User: How can a binder grip a site where exposed aromatic rings lie among charged loops? The target is an F5/8 type C domain-containing protein from Sporadotrichida, and the minibinder has 65 residues.

Target: MEVKCATSFDERFDPNNVLNKDSKKFWVTTGLYPHELLIDLGGTKPINEIKFISTGARKIVIEGCKTTNASEFKKVGESKELMNKTGIQNETVRLTDAAPYCLIKFTIQEGWDDFTSVHNIDFN

Starting binder: GIKIPKKMSKEEFLEALKEIRKEADNYAAVKEALHDLIENVIMNGMPPELKKAVRKLMKELGIPQ

Reply: It has to cover nonpolar surface while leaving nearby charges paired or in water. Here the binder's second and third helices meet the target's Phe13, Phe26, Val28 and Phe115, bordered by Asp10, Arg12, Asp113 and Asp114. All structures, and all verdicts on binding, are computed rather than measured.

User: After E39G, M43H and K51F, how well does it bind?

Reply: Probably less well than the start, our incumbent. The binder's Glu39 and Lys51 lose the charges that paired with the target's Arg12 and Asp113, and Met43 had covered target Lys24 and Phe26. The mutant has no reliable pose, so its new contacts are unknown.

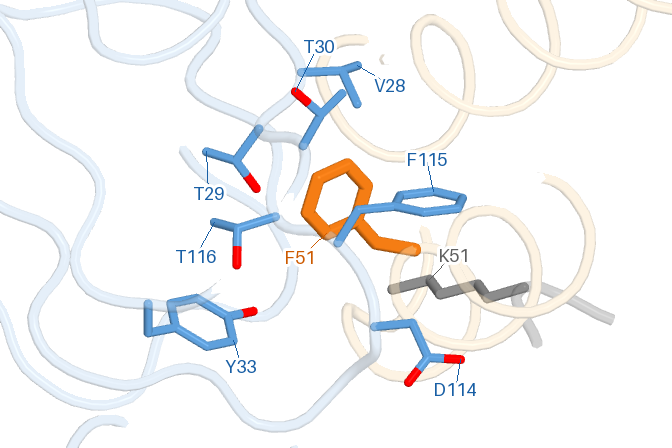
K51F overlaid on the earlier pose near target Asp114 and Phe115, with the old side chain gray, the new orange and target residues blue. Dashes in these pictures mark polar contacts in a single prediction; a bond that most other predictions lack is treated as absent in the text.

User: Explain what E39M, V41T and R55F do to binding.

Reply: They are predicted to impair it. Methionine cannot replace Glu39's salt bridge, threonine adds polarity beside target Phe115, and Arg55 had rested against target Gly31 and Asp114. With placement uncertain, none can be singled out.

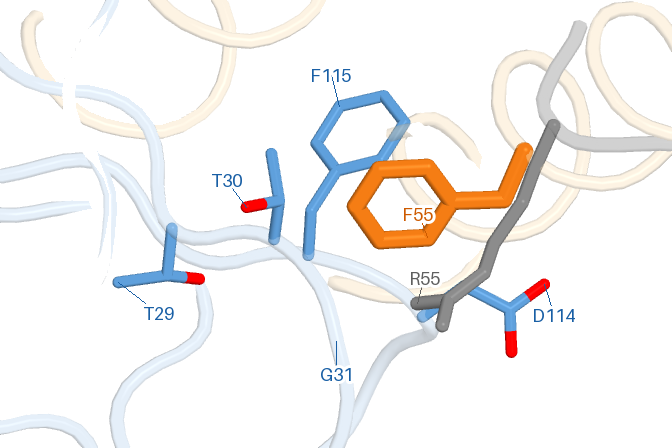
R55F overlaid on the earlier pose near target Thr30, Asp114 and Phe115.

User: Up, down or flat: binding after D36V, E39V and K51I?

Reply: Down, by prediction, with no dependable pose. Nonpolar groups replace the binder's Asp36 and Glu39, partners of target Arg12, and Lys51, partner of target Asp113. Lost charge pairing is a plausible cause.

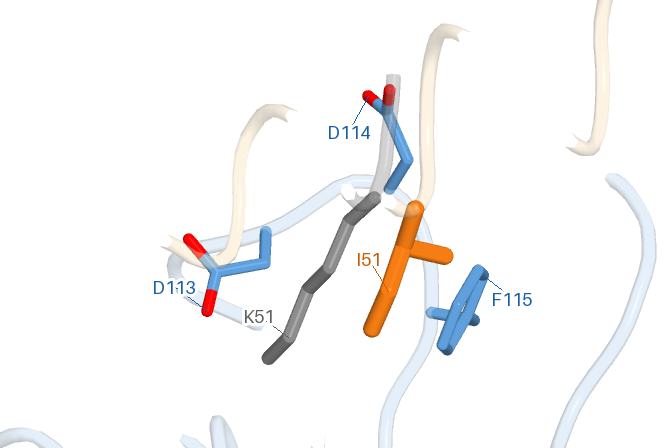
K51I overlaid on the earlier pose near target Asp113, Asp114 and Phe115.

User: Classify I38L, E39D and K51R together: affinity-enhancing, affinity-reducing or neutral?

Reply: Affinity-reducing in the model, and the docking is unresolved. Charges are conserved, so reach and shape may matter: aspartate is shorter than glutamate, and leucine branches differently from Ile38, which fitted against target Phe13, Val28 and Phe115.

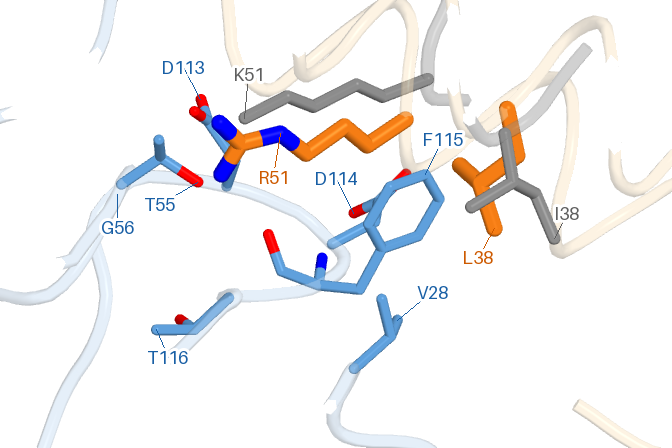
I38L and K51R overlaid on the earlier pose near target Val28, Asp113 and Phe115.

User: Is complex formation favoured or disfavoured by E32L, I38L, M43I and Q65D?

Reply: Disfavoured, computationally, without a trustworthy pose. The binder gives up Glu32's bridge to target Arg12, reshapes nonpolar contacts at 38 and 43, and adds charge where Gln65 met target Thr30. Any of these could contribute.

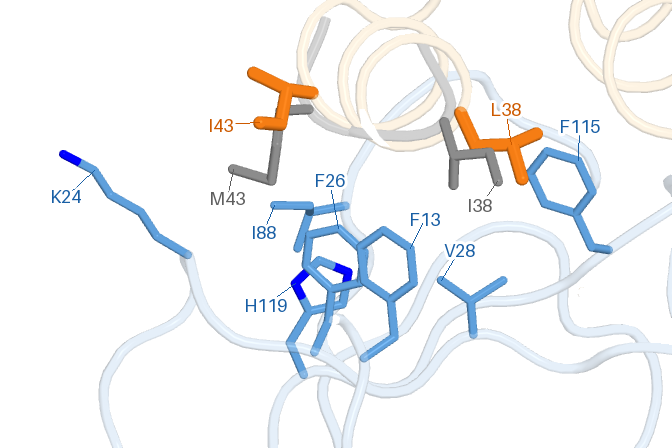
I38L and M43I overlaid on the earlier pose near target Phe13, Lys24 and Phe26.

User: Is binding preserved, improved or reduced following H35Y, D36E, E39D and K51P?

Reply: Reduced, the model suggests, and placement is unclear. The binder's His35 had hydrogen-bonded to target Asp10, both altered acids change their reach toward target Arg12, and proline removes Lys51's charge and may distort the third helix. The start remains the incumbent.

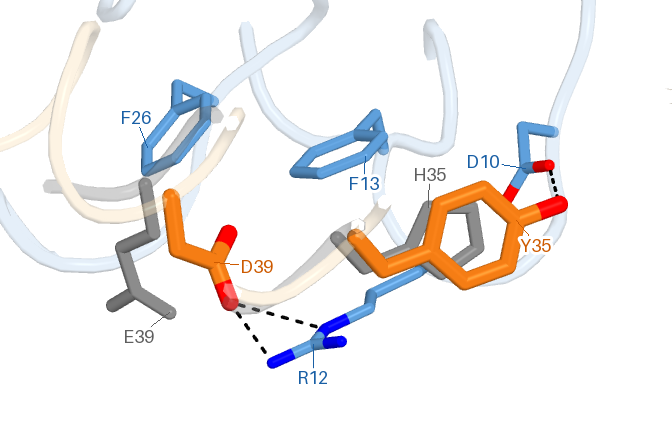
H35Y and E39D with target Asp10, Arg12, Phe13 and Phe26.

User: How well does it bind after V41I, P64N and Q65F?

Reply: Probably far better, and this mutant becomes the incumbent. Where Gln65 met only target Thr30, Phe65 also lies against Asp10, Phe13 and Val28, with backbone hydrogen bonds to Ser8 and Thr30. Ile41 settles onto target Phe115, which valine only grazed, while Asn64 makes no lasting contact. The binder's Met58 also reaches Phe115, and its Lys31 pairs with target Asp10 and Glu11. Fuller nonpolar coverage may explain the shared gain.

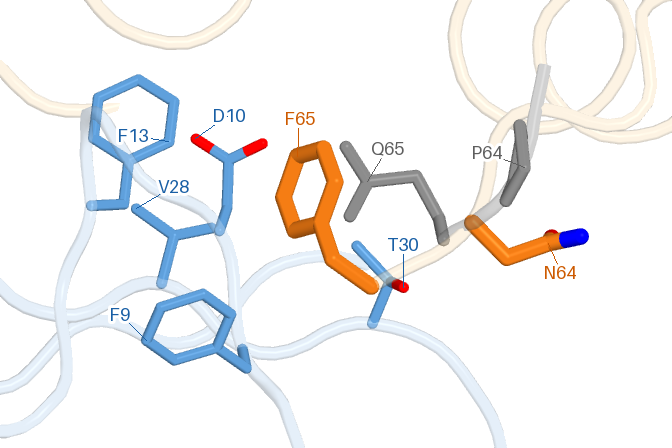
Q65F and P64N with target Asp10, Phe13, Val28 and Thr30.

User: What does L61F do to binding?

Reply: It is predicted to enhance it, and is carried forward. Neither residue at this third-helix position steadily touches the target, and the binder's Lys31 loses its salt bridges, so the contacts do not explain the gain.

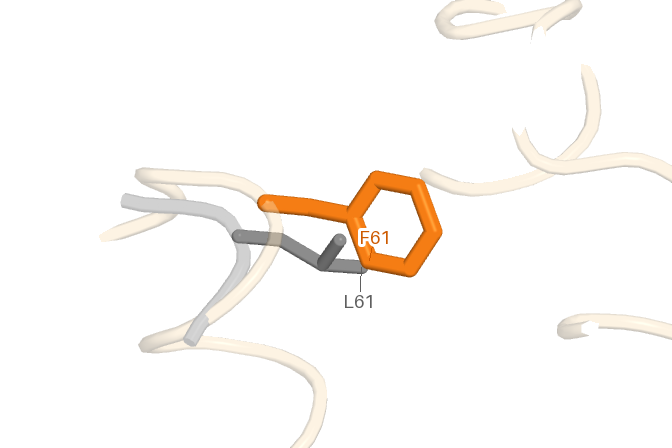
L61F, with no target residue close enough to draw.

User: Up, down or flat after F65W?

Reply: Down, as modelled. Tryptophan still covers target Asp10, Phe13 and Val28 and makes backbone hydrogen bonds, but no longer nestles against Thr30. The larger ring may fit less neatly.

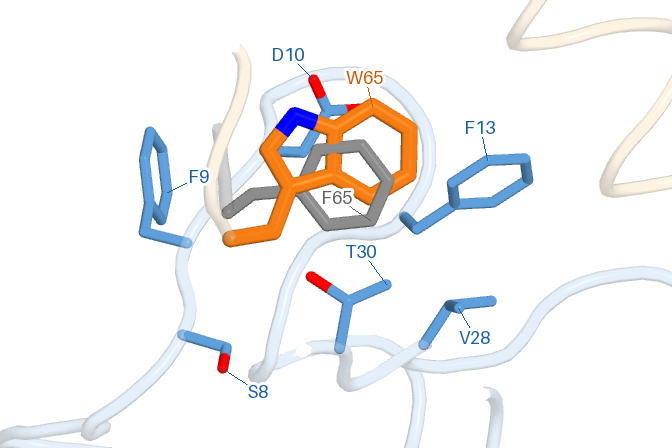
F65W with target Asp10, Phe13, Val28 and Thr30.

User: How would you classify F65Q?

Reply: As affinity-reducing, by prediction. Glutamine abandons the ring's patch and merely brushes target Thr7 and Ser8. Small gains elsewhere, including the binder's Lys31 pairing with target Glu11, apparently do not compensate. Phe65 stays in the incumbent.

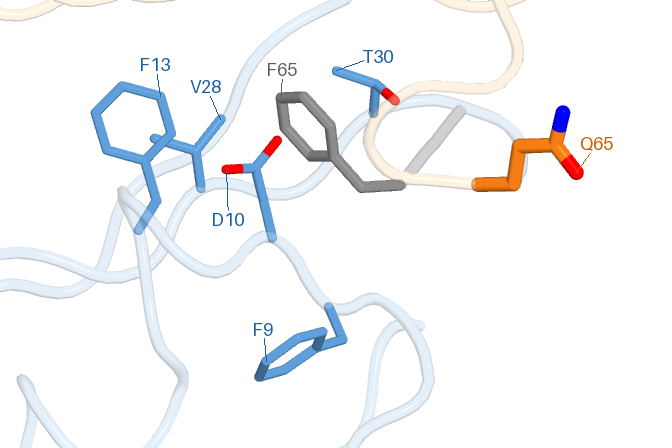
F65Q with target Asp10, Phe13, Val28 and Thr30.

User: Do K3G, H35Y and R55M favour or disfavour the complex?

Reply: They strongly disfavour it in the model. Position 3 stays off the interface, and Tyr35 and Met55 keep their predecessors' partners. However, the binder's Val54 and Met58 leave target Phe115, so poorer coverage of that ring may contribute.

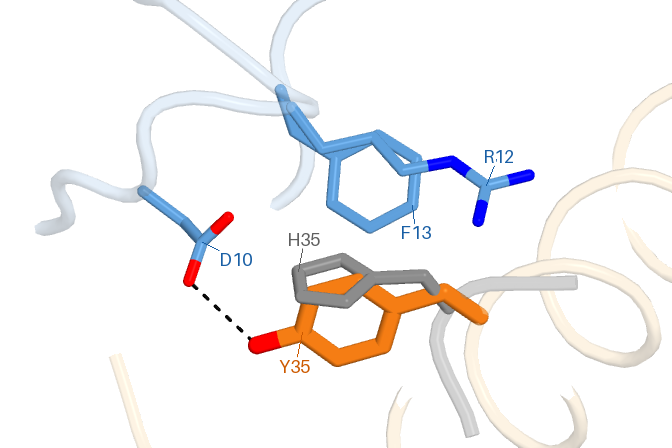
H35Y with target Asp10, Arg12 and Phe13.

User: Is binding preserved, improved or reduced with D36P, E39L and I41L?

Reply: Greatly reduced, by prediction, with no credible pose. Two acidic partners of target Arg12 vanish, proline may disrupt the second helix, and leucine reshapes the contact with target Phe115.

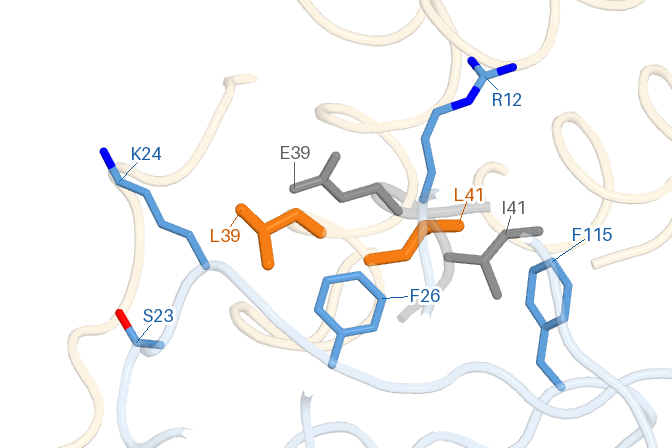
E39L and I41L with target Arg12, Phe26 and Phe115.

User: After H35Q, D36E, I38M and K51D, how well does it bind?

Reply: Probably far less well, and its position is uncertain. Asp51 could repel target Asp113, which lysine attracted, but the changes at 35, 36 and 38 also alter side chains that met target Asp10, Arg12 and Phe13.

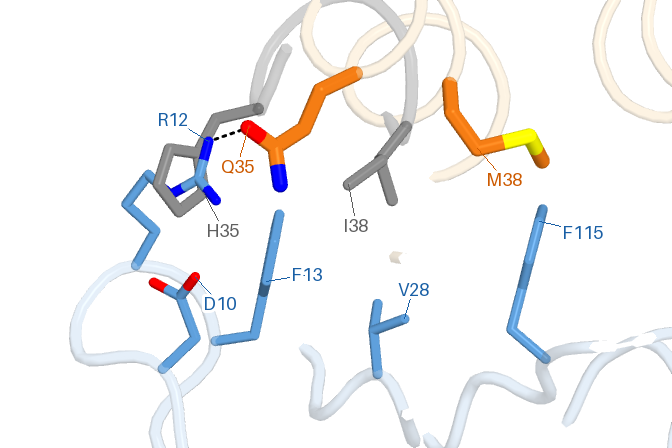
H35Q and I38M with target Asp10, Arg12, Phe13 and Phe115.

User: Explain the effect of H35K, I42M and R55Y.

Reply: They are expected to impair binding severely. Lys35 trades a hydrogen bond to target Asp10 for a salt bridge, and Met42 adds target Val28 and Phe115 to its neighbours. Yet Tyr55 loses target Thr30, and the binder's Lys51 slips off Phe115. These mixed changes do not clearly explain so large a drop.

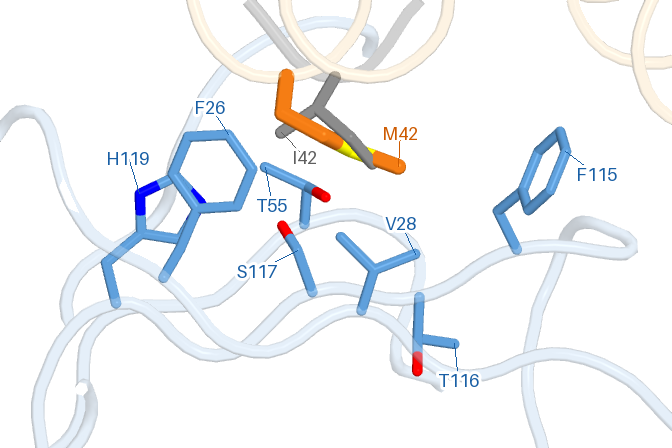
I42M with target Phe26, Val28, Phe115 and Ser117.

User: Up, down or flat with D36E, I38V, K52R and F65W?

Reply: Down, computationally. Glu36 keeps the bridge to target Arg12, but the smaller Val38 loses target Phe13, and Arg52 gives up a faint contact with target Asp114. Trp65, unfavourable alone, again fails to cover target Thr30.

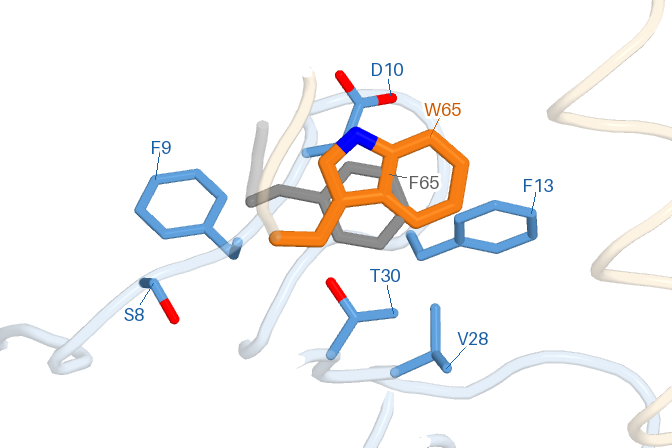
F65W with target Asp10, Phe13, Val28 and Thr30.

User: Is I42E affinity-enhancing, affinity-reducing or neutral?

Reply: Strongly affinity-reducing in the prediction, with no settled pose. The binder's Ile42 lay against target Phe26 and Ser117. Glutamate there would probably have to shed water without finding a compensating charge.

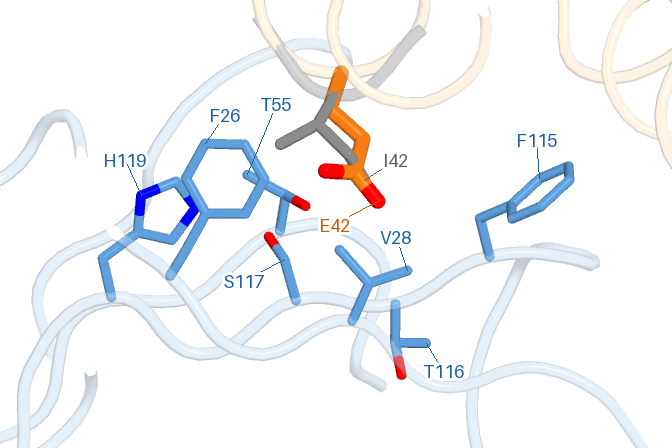
I42E overlaid on the earlier pose near target Phe26, Val28 and Ser117.

User: Is complex formation favoured or disfavoured by G45Q?

Reply: Heavily disfavoured, as computed, and the pose is doubtful. The binder's Gly45, in the loop between the contacting helices, only skimmed target Thr86. A long polar side chain may suit that turn poorly.

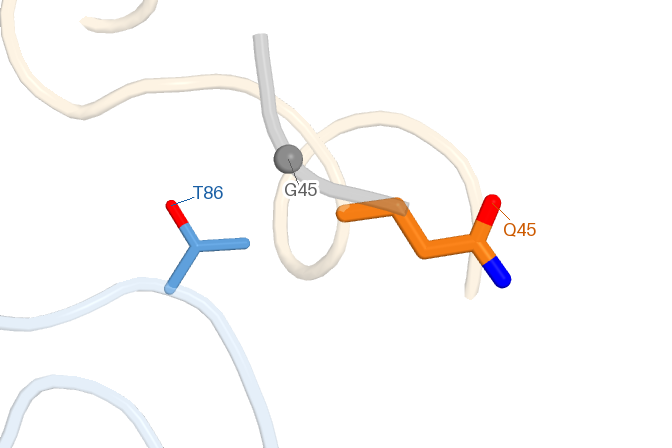
G45Q overlaid on the earlier pose near target Thr86.

User: Is binding preserved, improved or reduced following I4V, G45P, R55M and F65Q?

Reply: Improved, by prediction, giving a new incumbent. Compact Pro45 rests against target Thr86, Met55 keeps arginine's neighbours, and Val4 stays away from the target. Gln65 gives up the ring's contacts but bonds backbone to backbone with target Phe9. The binder's Asn64 gains a backbone hydrogen bond with target Asp10, its Lys31 pairs with Glu11, and its Ile42 reaches Val28. F65Q hurt alone and R55M appeared in a losing mutant, so context seems to matter, and no single substitution earns the credit.

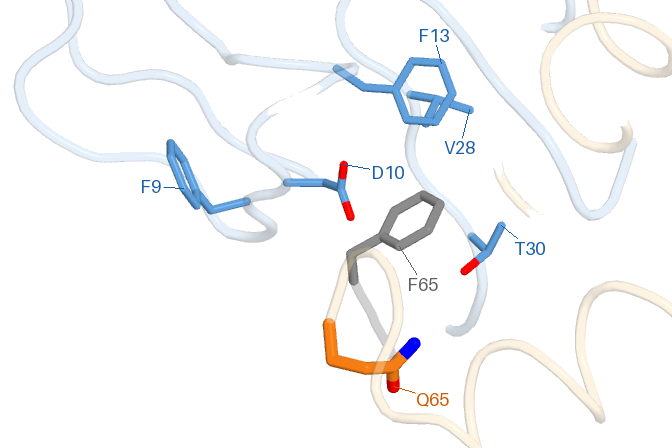
F65Q with target Phe9, Asp10, Phe13 and Thr30.

User: Which design is best overall?

Reply: That last mutant, which carries I4V, V41I, G45P, R55M, L61F and P64N. It has a confidently modelled interface and is predicted to bind far better than the start.

Final binder: GIKVPKKMSKEEFLEALKEIRKEADNYAAVKEALHDLIENIIMNPMPPELKKAVMKLMKEFGINQ

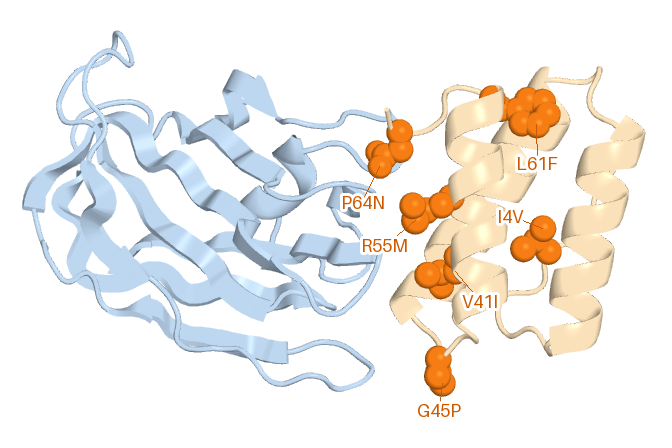
The final complex, with target pale blue, binder pale orange and side chains that differ from the start as orange spheres.

User: What does this target want from a binder?

Reply: The predictions favour nonpolar coverage of its Phe13, Phe26, Val28 and Phe115, supplied by the binder's Ile38, Ile41, Ile42, Met55 and Met58. Around that core, they favour binder Asp36 and Glu39 facing target Arg12, His35 hydrogen-bonding to Asp10, and lysines at 31, 51 and 52 facing Glu11, Asp113 and Asp114. Most of these preferences rest on combined substitutions or modelled contacts, so they are tentative.

Binder position 45 appears to suit glycine or proline, and phenylalanine is favoured at 61 for reasons that remain unclear. The tail can offer either Phe65 against the nonpolar patch or, in the final background, backbone hydrogen bonds from Asn64 and Gln65. The predictions argue against glutamate at 42, glutamine at 45, tryptophan at 65 and, less directly, helix prolines or removing the charges that face target Arg12 and Asp113.